Designing a small helical binder for TfoX

A phenylalanine stands out on the competence protein TfoX from Hyphomicrobiales, set in a loop between a methionine and a pair of glycines. It belongs to a site that also takes in neighboring strands and a helix, and our starting design is a 65-residue, three-helix minibinder aimed there. All structures and binding outcomes here are computed, and none has been measured.

Target: MDEDFLRDLFAGAGSLSFRKMFGGLGIYADGMIFAVILKDELMLKGDEHCSEYYEAAGMTRWTYNNSKSGKKVLMPYWSAPEQATESAEEMAPFARQAFNAALRARKACANVLSGR

Starting binder: SESDKEIEKRAKFIEELMDDEDFLEEVMPLLVSAIKKAKDKKLIKKIKKALKKAHKKYQKYLAKQ

Predicted structure:
């Protein structure tokens, strides 16, 4: 997947920027990461508010596994469904979920850090 | 439901991920999730300390960009 394809696929998210990470690519809108590409698989950010919707669509969550220690952590990214990668129209409801999860994550961190 | 012992182990692993710049942005929401699930006040305080450390490290990383 190239950057022009991603800009078209996520047209509703406005201006995108990209950064290499996780051995792949992080996808940003409004300074917030909302998607990643890992091993040519597009993955969308989520949280507990997204998980029922994502899993009903057949999306699976990324489990990071540290090969040295064998330790695991569930990362907040789910595989995009294949039909969503076919057009901006198909992607739009999933992209909106991902962007809202990114907003919630930023707000939650700010609240705990400020909070008391 | 996850016990405080399990939350503490998970939080310690997440804290180790701070050493990898690829994970810095994601470490913070992962620690916040652990804080929300933990019940023991001393454990919550410990994880909040890790969150503050991650935040400072992330701000330093951003300043280099």
């Amino acid at each position: 997947m190239d950057e022009d394809f991603l800009r078209d696929l996520f047209a509703g998210a406005g201006s995108l920027s990209f950064r290499k990470m996780f051995g792949g690519l992080g996808i940003y809108a409004d300074g917030m990461i909302f998607a990643v590409i890992l091993k040519d698989e597009l993955m969308l950010k989520g949280d507990e508010h997204c998980s029922e919707y994502y899993e009903a669509a057949g999306m699976t969550r990324w489990t990071y596994n540290n090969s040295k220690s064998g330790k695991k952590v569930l990362m907040p990214y789910w595989s995009a469904p294949e039909q969503a990668t076919e057009s901006a129209e198909e992607m739009a409801p999933f992209a909106r979920q991902a962007f809202n999860a990114a907003l919630r994550a930023r707000k939650a961190c700010a609240n705990v850090l400020s909070g008391r | 439901s996850e016990s405080d012992k399990e939350i503490e182990k998970r939080a310690k692993f997440i804290e180790e991920l701070m050493d990898d710049e690829d994970f810095l942005e994601e470490v913070m929401p992962l620690l916040v999730s652990a804080i929300k699930k933990a019940k023991d006040k001393k454990l919550i305080k410990k994880i909040k300390k890790a969150l503050k450390k991650a935040h400072k490290k992330y701000q330093k990383y951003l300043a280099k960009q």

The binder's first helix lies against target Y64 and K71. Its second runs from target F22 past M75 and Y77 to C109, and its third meets target V112 and L113. Each variant is compared with the reference, the best design up to that point. Swaps always refer to the binder.

Variant F13I behaves as an improved binder in the prediction. The phenylalanine on the first helix rests against target Y64, N66 and K71 through V73, whereas isoleucine keeps only K71. Binder L17 picks up target V73, but E16 loses its salt bridge to target K71, and L30 loosens. These contacts don't readily explain the gain. F13I is carried forward.

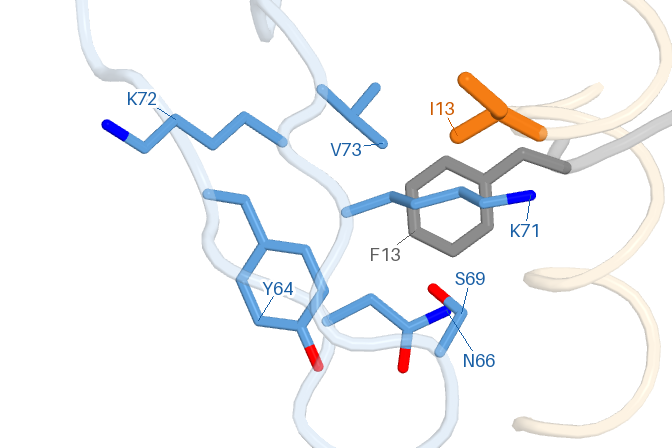
F13I beside target Y64, N66 and K71 through V73, with the old side chain in gray, the new one in orange and target residues in blue. Throughout, dashed lines are the polar contacts of just the one model drawn; the text goes by what most predictions agree on, which may be fewer bonds.

With K36P and L62Q together, the design is predicted to bind far more weakly than the reference. Binder K36 only grazes target A108, as L62 does target R19, and neither replacement holds a contact. The binder shifts, and its D22 loses a hydrogen bond to the backbone of target F22. Proline may disrupt the second helix, though the swaps can't be judged separately.

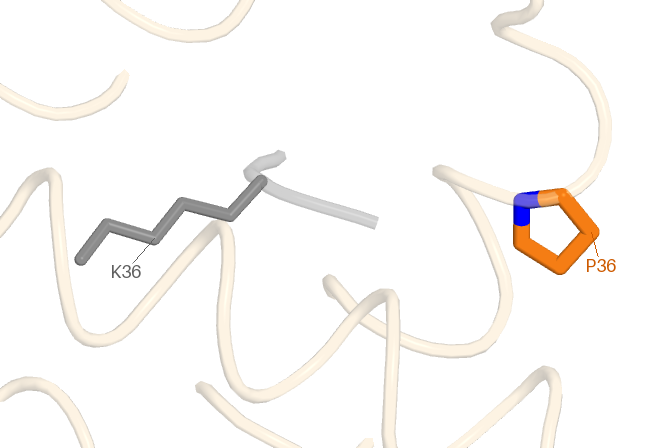
K36P, with the old binder laid onto the new pose and no target residue close enough to draw.

The model says Y61W greatly weakens the interface. On the third helix, tyrosine just brushes target R19, while tryptophan lies against it. Aromatic rings often pair well with arginine, but here the whole binder moves, which may cost more than the contact earns.

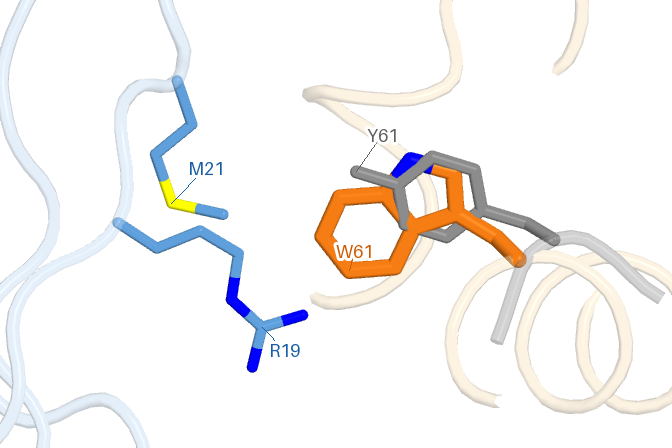
Y61W near target R19 and M21.

The predicted effect of M28F is much weaker binding. Phenylalanine turns a glancing touch on target C109 into real packing, yet binder P29, V32 and L51 lose their contacts with target C109, V112 and L113, respectively. The rigid ring may hold its neighbors off the target helix.

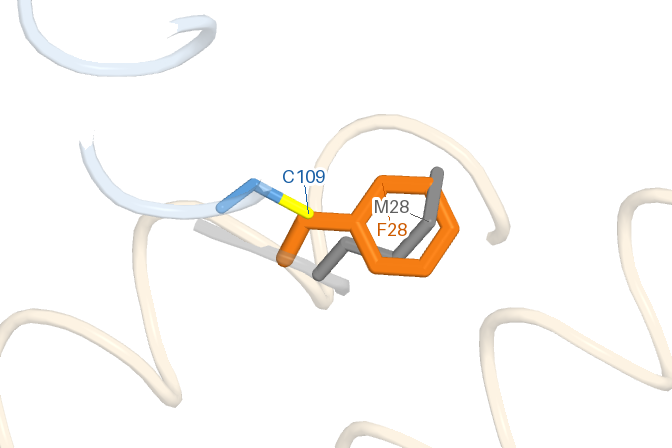
M28F next to target C109.

Once E25M is in the sequence, affinity is expected to be far lower. The second-helix glutamate hydrogen-bonds to target Y28 and sits against both it and I33. Methionine keeps only a faint touch on I33, while binder K52 reaches target L113. Losing a polar partner for the tyrosine's hydroxyl is a plausible cause.

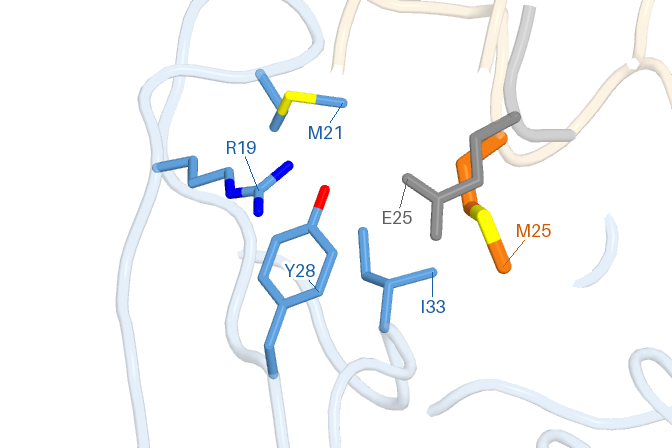
E25M among target R19, M21, Y28 and I33.

Variant E26F is modelled as a badly compromised binder. Glutamate here forms a salt bridge with target K45 and a hydrogen bond with Y77. Phenylalanine can make neither, and nestles among target M21, F22, V36, W62, M75 and Y77. Meanwhile binder L17, P29 and V32 lose contacts, so fitting the ring in may unseat other parts of the interface.

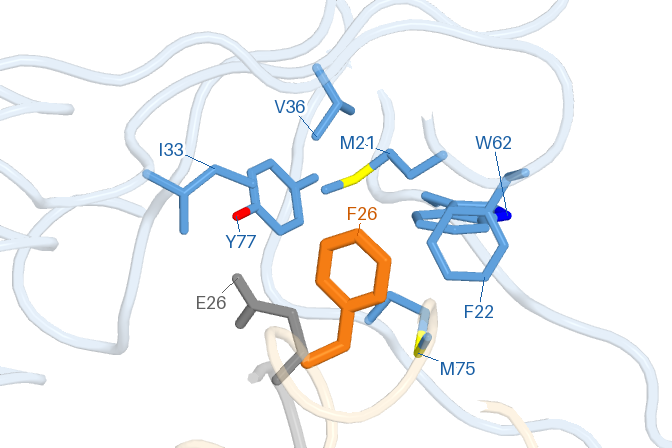
E26F surrounded by target M21, F22, V36, W62, M75 and Y77.

Evaluated next, L30N is predicted to bind much more weakly than the reference. Leucine on the second helix only skims target V73 through P76, yet with asparagine the model can't place the binder reliably. A small polar amide may be a poor match for this greasy stretch.

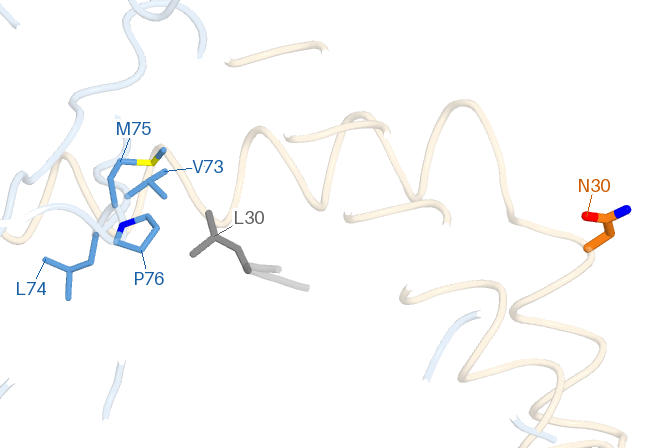
L30N, laid onto the earlier design's pose, beside target V73, L74, M75 and P76.

According to the model, E16V sharply weakens the interface. The first-helix glutamate is in light contact with target N66 and S69, and the valine variant has no trustworthy bound position. Valine offers these polar neighbors no side-chain hydrogen bond and is less comfortable in a helix, either of which could matter.

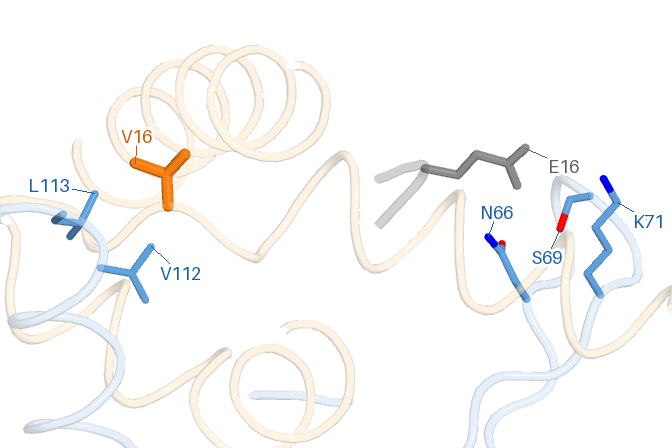
E16V, laid onto the earlier design's pose, with target N66, S69 and K71.

The likely effect of D22H with K36L is that binding gets far weaker. Binder D22 tucks against target M21 and F22 and hydrogen-bonds to the latter's backbone, while K36 is marginal. The model finds no convincing placement for this variant. Losing the aspartate's grip on the loop is a reasonable suspect, but the pair doesn't isolate it.

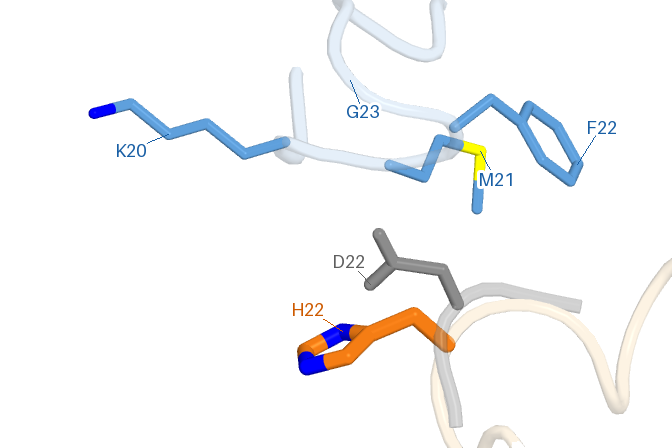
D22H, laid onto the earlier design's pose, at target K20, M21, F22 and G23.

With M28L in place, predicted affinity is much lower. Leucine grazes target C109 just as methionine does, and binder I13 gains target V73. However, binder D22 loses its backbone hydrogen bond and P29 slips off target C109. Phenylalanine also cost that proline contact, so methionine's flexible, unbranched chain may fit here best.

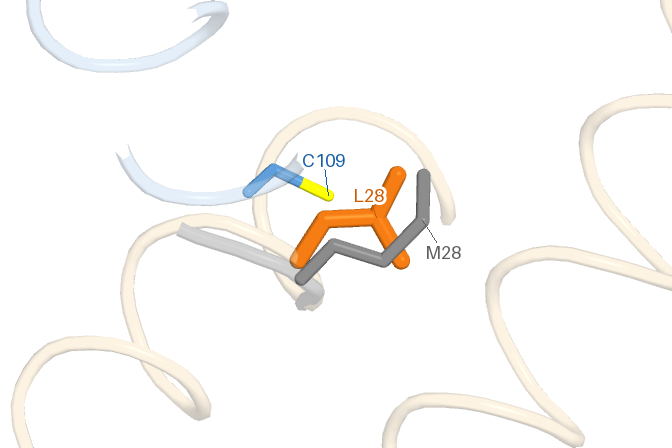
M28L next to target C109.

Variant P29T comes out as an improved binder in the calculation. Proline in the second helix sits against target A105 and C109, whereas threonine leans on P76. Binder E26 also reaches target P76, M28 settles onto target C109, and E16 regains its salt bridge with target K71. In exchange, binder E25 loses its bond to target Y28, and E26 its bridge to K45. Restoring the backbone NH that proline lacks may let the helix seat better. The reference now carries F13I and P29T.

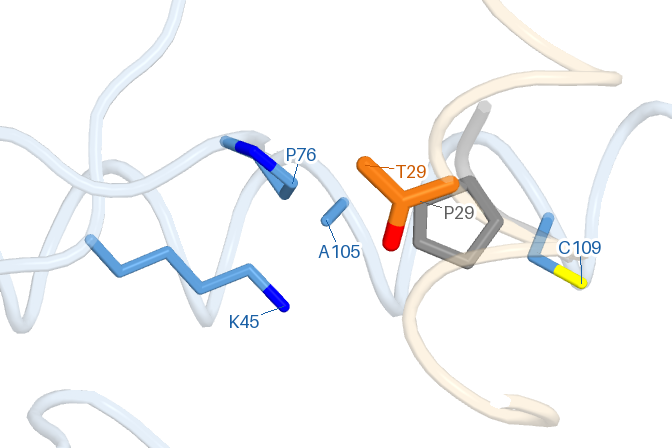
P29T among target K45, P76, A105 and C109.

The design with E25K and L30M is expected to bind far more weakly than this reference. Lysine reverses the charge at position 25 and, like the glutamate, makes only fleeting contact. Methionine extends leucine's contact with target P76 to V73 and M75. Binder E26 recovers its bridge to target K45, but both it and T29 leave target P76. Either swap could be responsible.

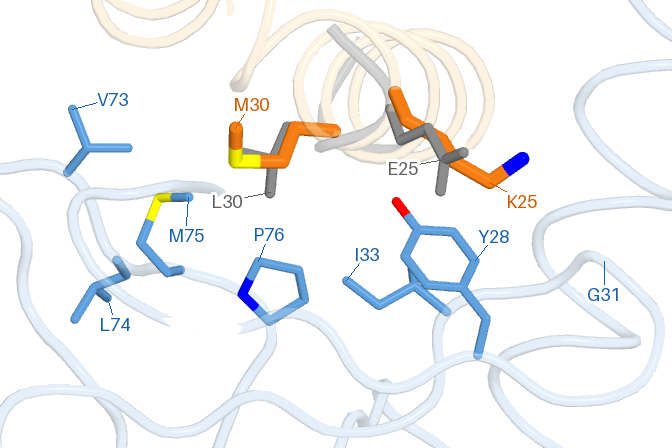
L30M and E25K with target Y28, G31, I33 and V73 through P76.

The model says E26M with L30Y leaves the interface about as strong as before. Methionine keeps target M75 and P76 but gives up F22 and Y77, and tyrosine trades leucine's hold on P76 for a brush with V73 and L74. Binder E25 forms a salt bridge with target K45 and I35 meets target V112, perhaps offsetting losses along the first helix. The reference stays.

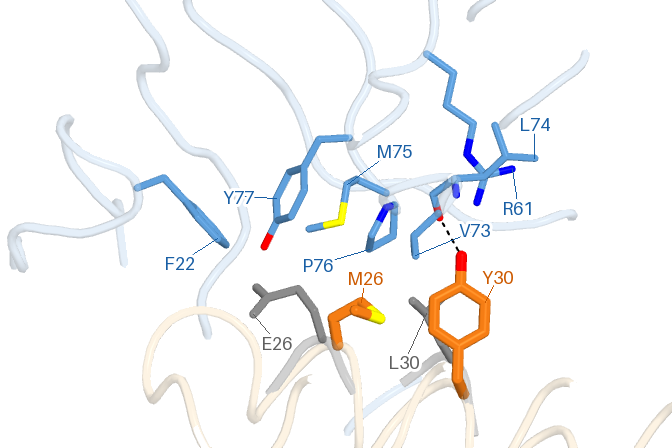
E26M and L30Y with target F22 and V73 through Y77.

The computed effect of E26D is that binding gets neither stronger nor weaker. The shorter acid loses target F22 but still rests on M75, P76 and Y77, keeping the hydrogen bond to Y77. Binder E25 and T29 gain hydrogen bonds to target Y28 and K45, respectively, which may compensate. Glutamate is retained.

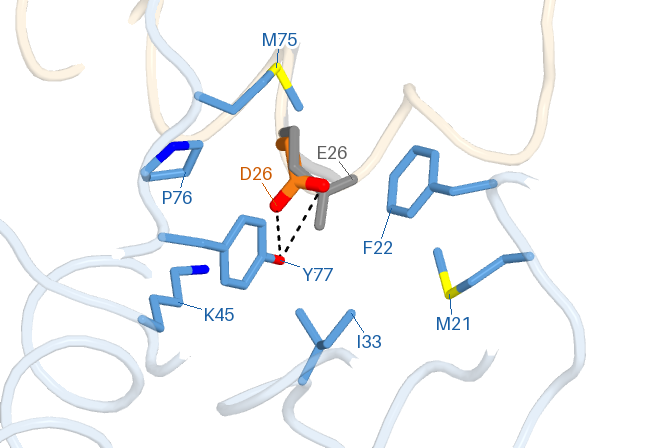
E26D near target F22, K45, M75, P76 and Y77.

Once I13N and L51F are in the sequence, predicted affinity is higher. Asparagine touches target K71 as isoleucine did. On the third helix, phenylalanine keeps leucine's contacts with target V112 and L113 and adds C109. Binder E25 bonds to target Y28 and T29 to K45, while E16 loses its salt bridge and M28 leaves target C109. Fuller coverage of the hydrophobic target helix is an appealing explanation, but neither swap is tested alone. Both join the reference.

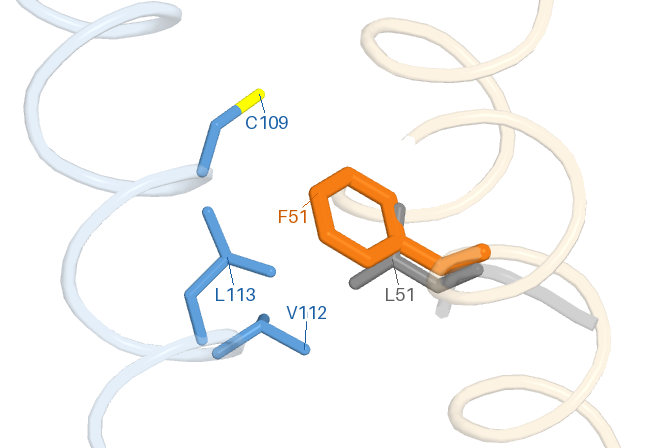
L51F against target C109, V112 and L113.

Evaluated on this reference, Y61W is predicted to bind about equally well. Tyrosine already lies against target R19 here, and tryptophan does the same. The earlier large penalty doesn't recur, suggesting that the swap's effect depends on how the binder is seated. Tyrosine stays.

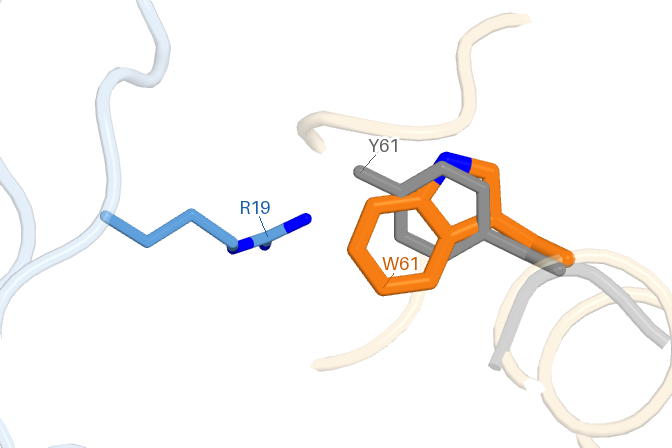
Y61W beside target R19.

The best design differs from the start by F13N, P29T and L51F. It is predicted to bind far better, and its modelled interface is confident.

Final binder: SESDKEIEKRAKNIEELMDDEDFLEEVMTLLVSAIKKAKDKKLIKKIKKAFKKAHKKYQKYLAKQ

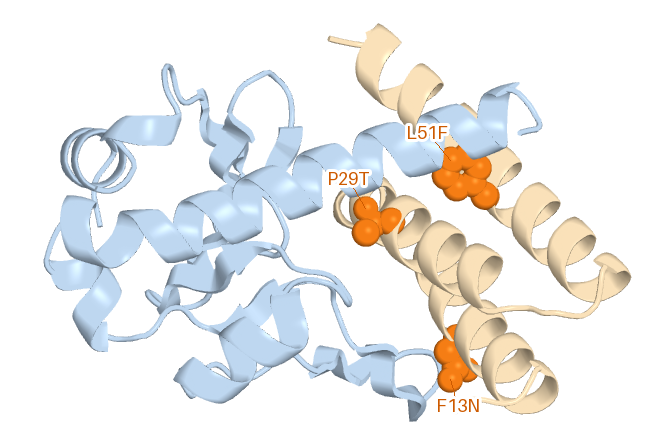
The final complex, with the target in pale blue, the binder in pale orange and the changed side chains as orange spheres.

The predictions favor a binder whose second helix combines polar anchors with hydrophobic packing. An aspartate at 22 meets the backbone of target F22, a glutamate at 25 bonds to target Y28, and either acid at 26 bonds to target Y77, though methionine is tolerated there alongside L30Y. Threonine is preferred to proline at 29, near target K45 and P76. Binder L17, F23 and L30 cover the patch formed by target Y64, V73 and M75, while V32, I35 and F51 put nonpolar side chains on the target helix from A108 to L113. At the edges, the predictions favor keeping glutamate at 16 and an aromatic ring by target R19, and position 13 needs no ring.

They disfavor proline in the second helix, valine at 16, methionine at 25, phenylalanine at 26, asparagine at 30, and leucine or phenylalanine in place of binder M28. On this target, extra local packing often comes at the expense of contacts elsewhere, and even a residue that hardly touches the surface can matter a great deal to the prediction.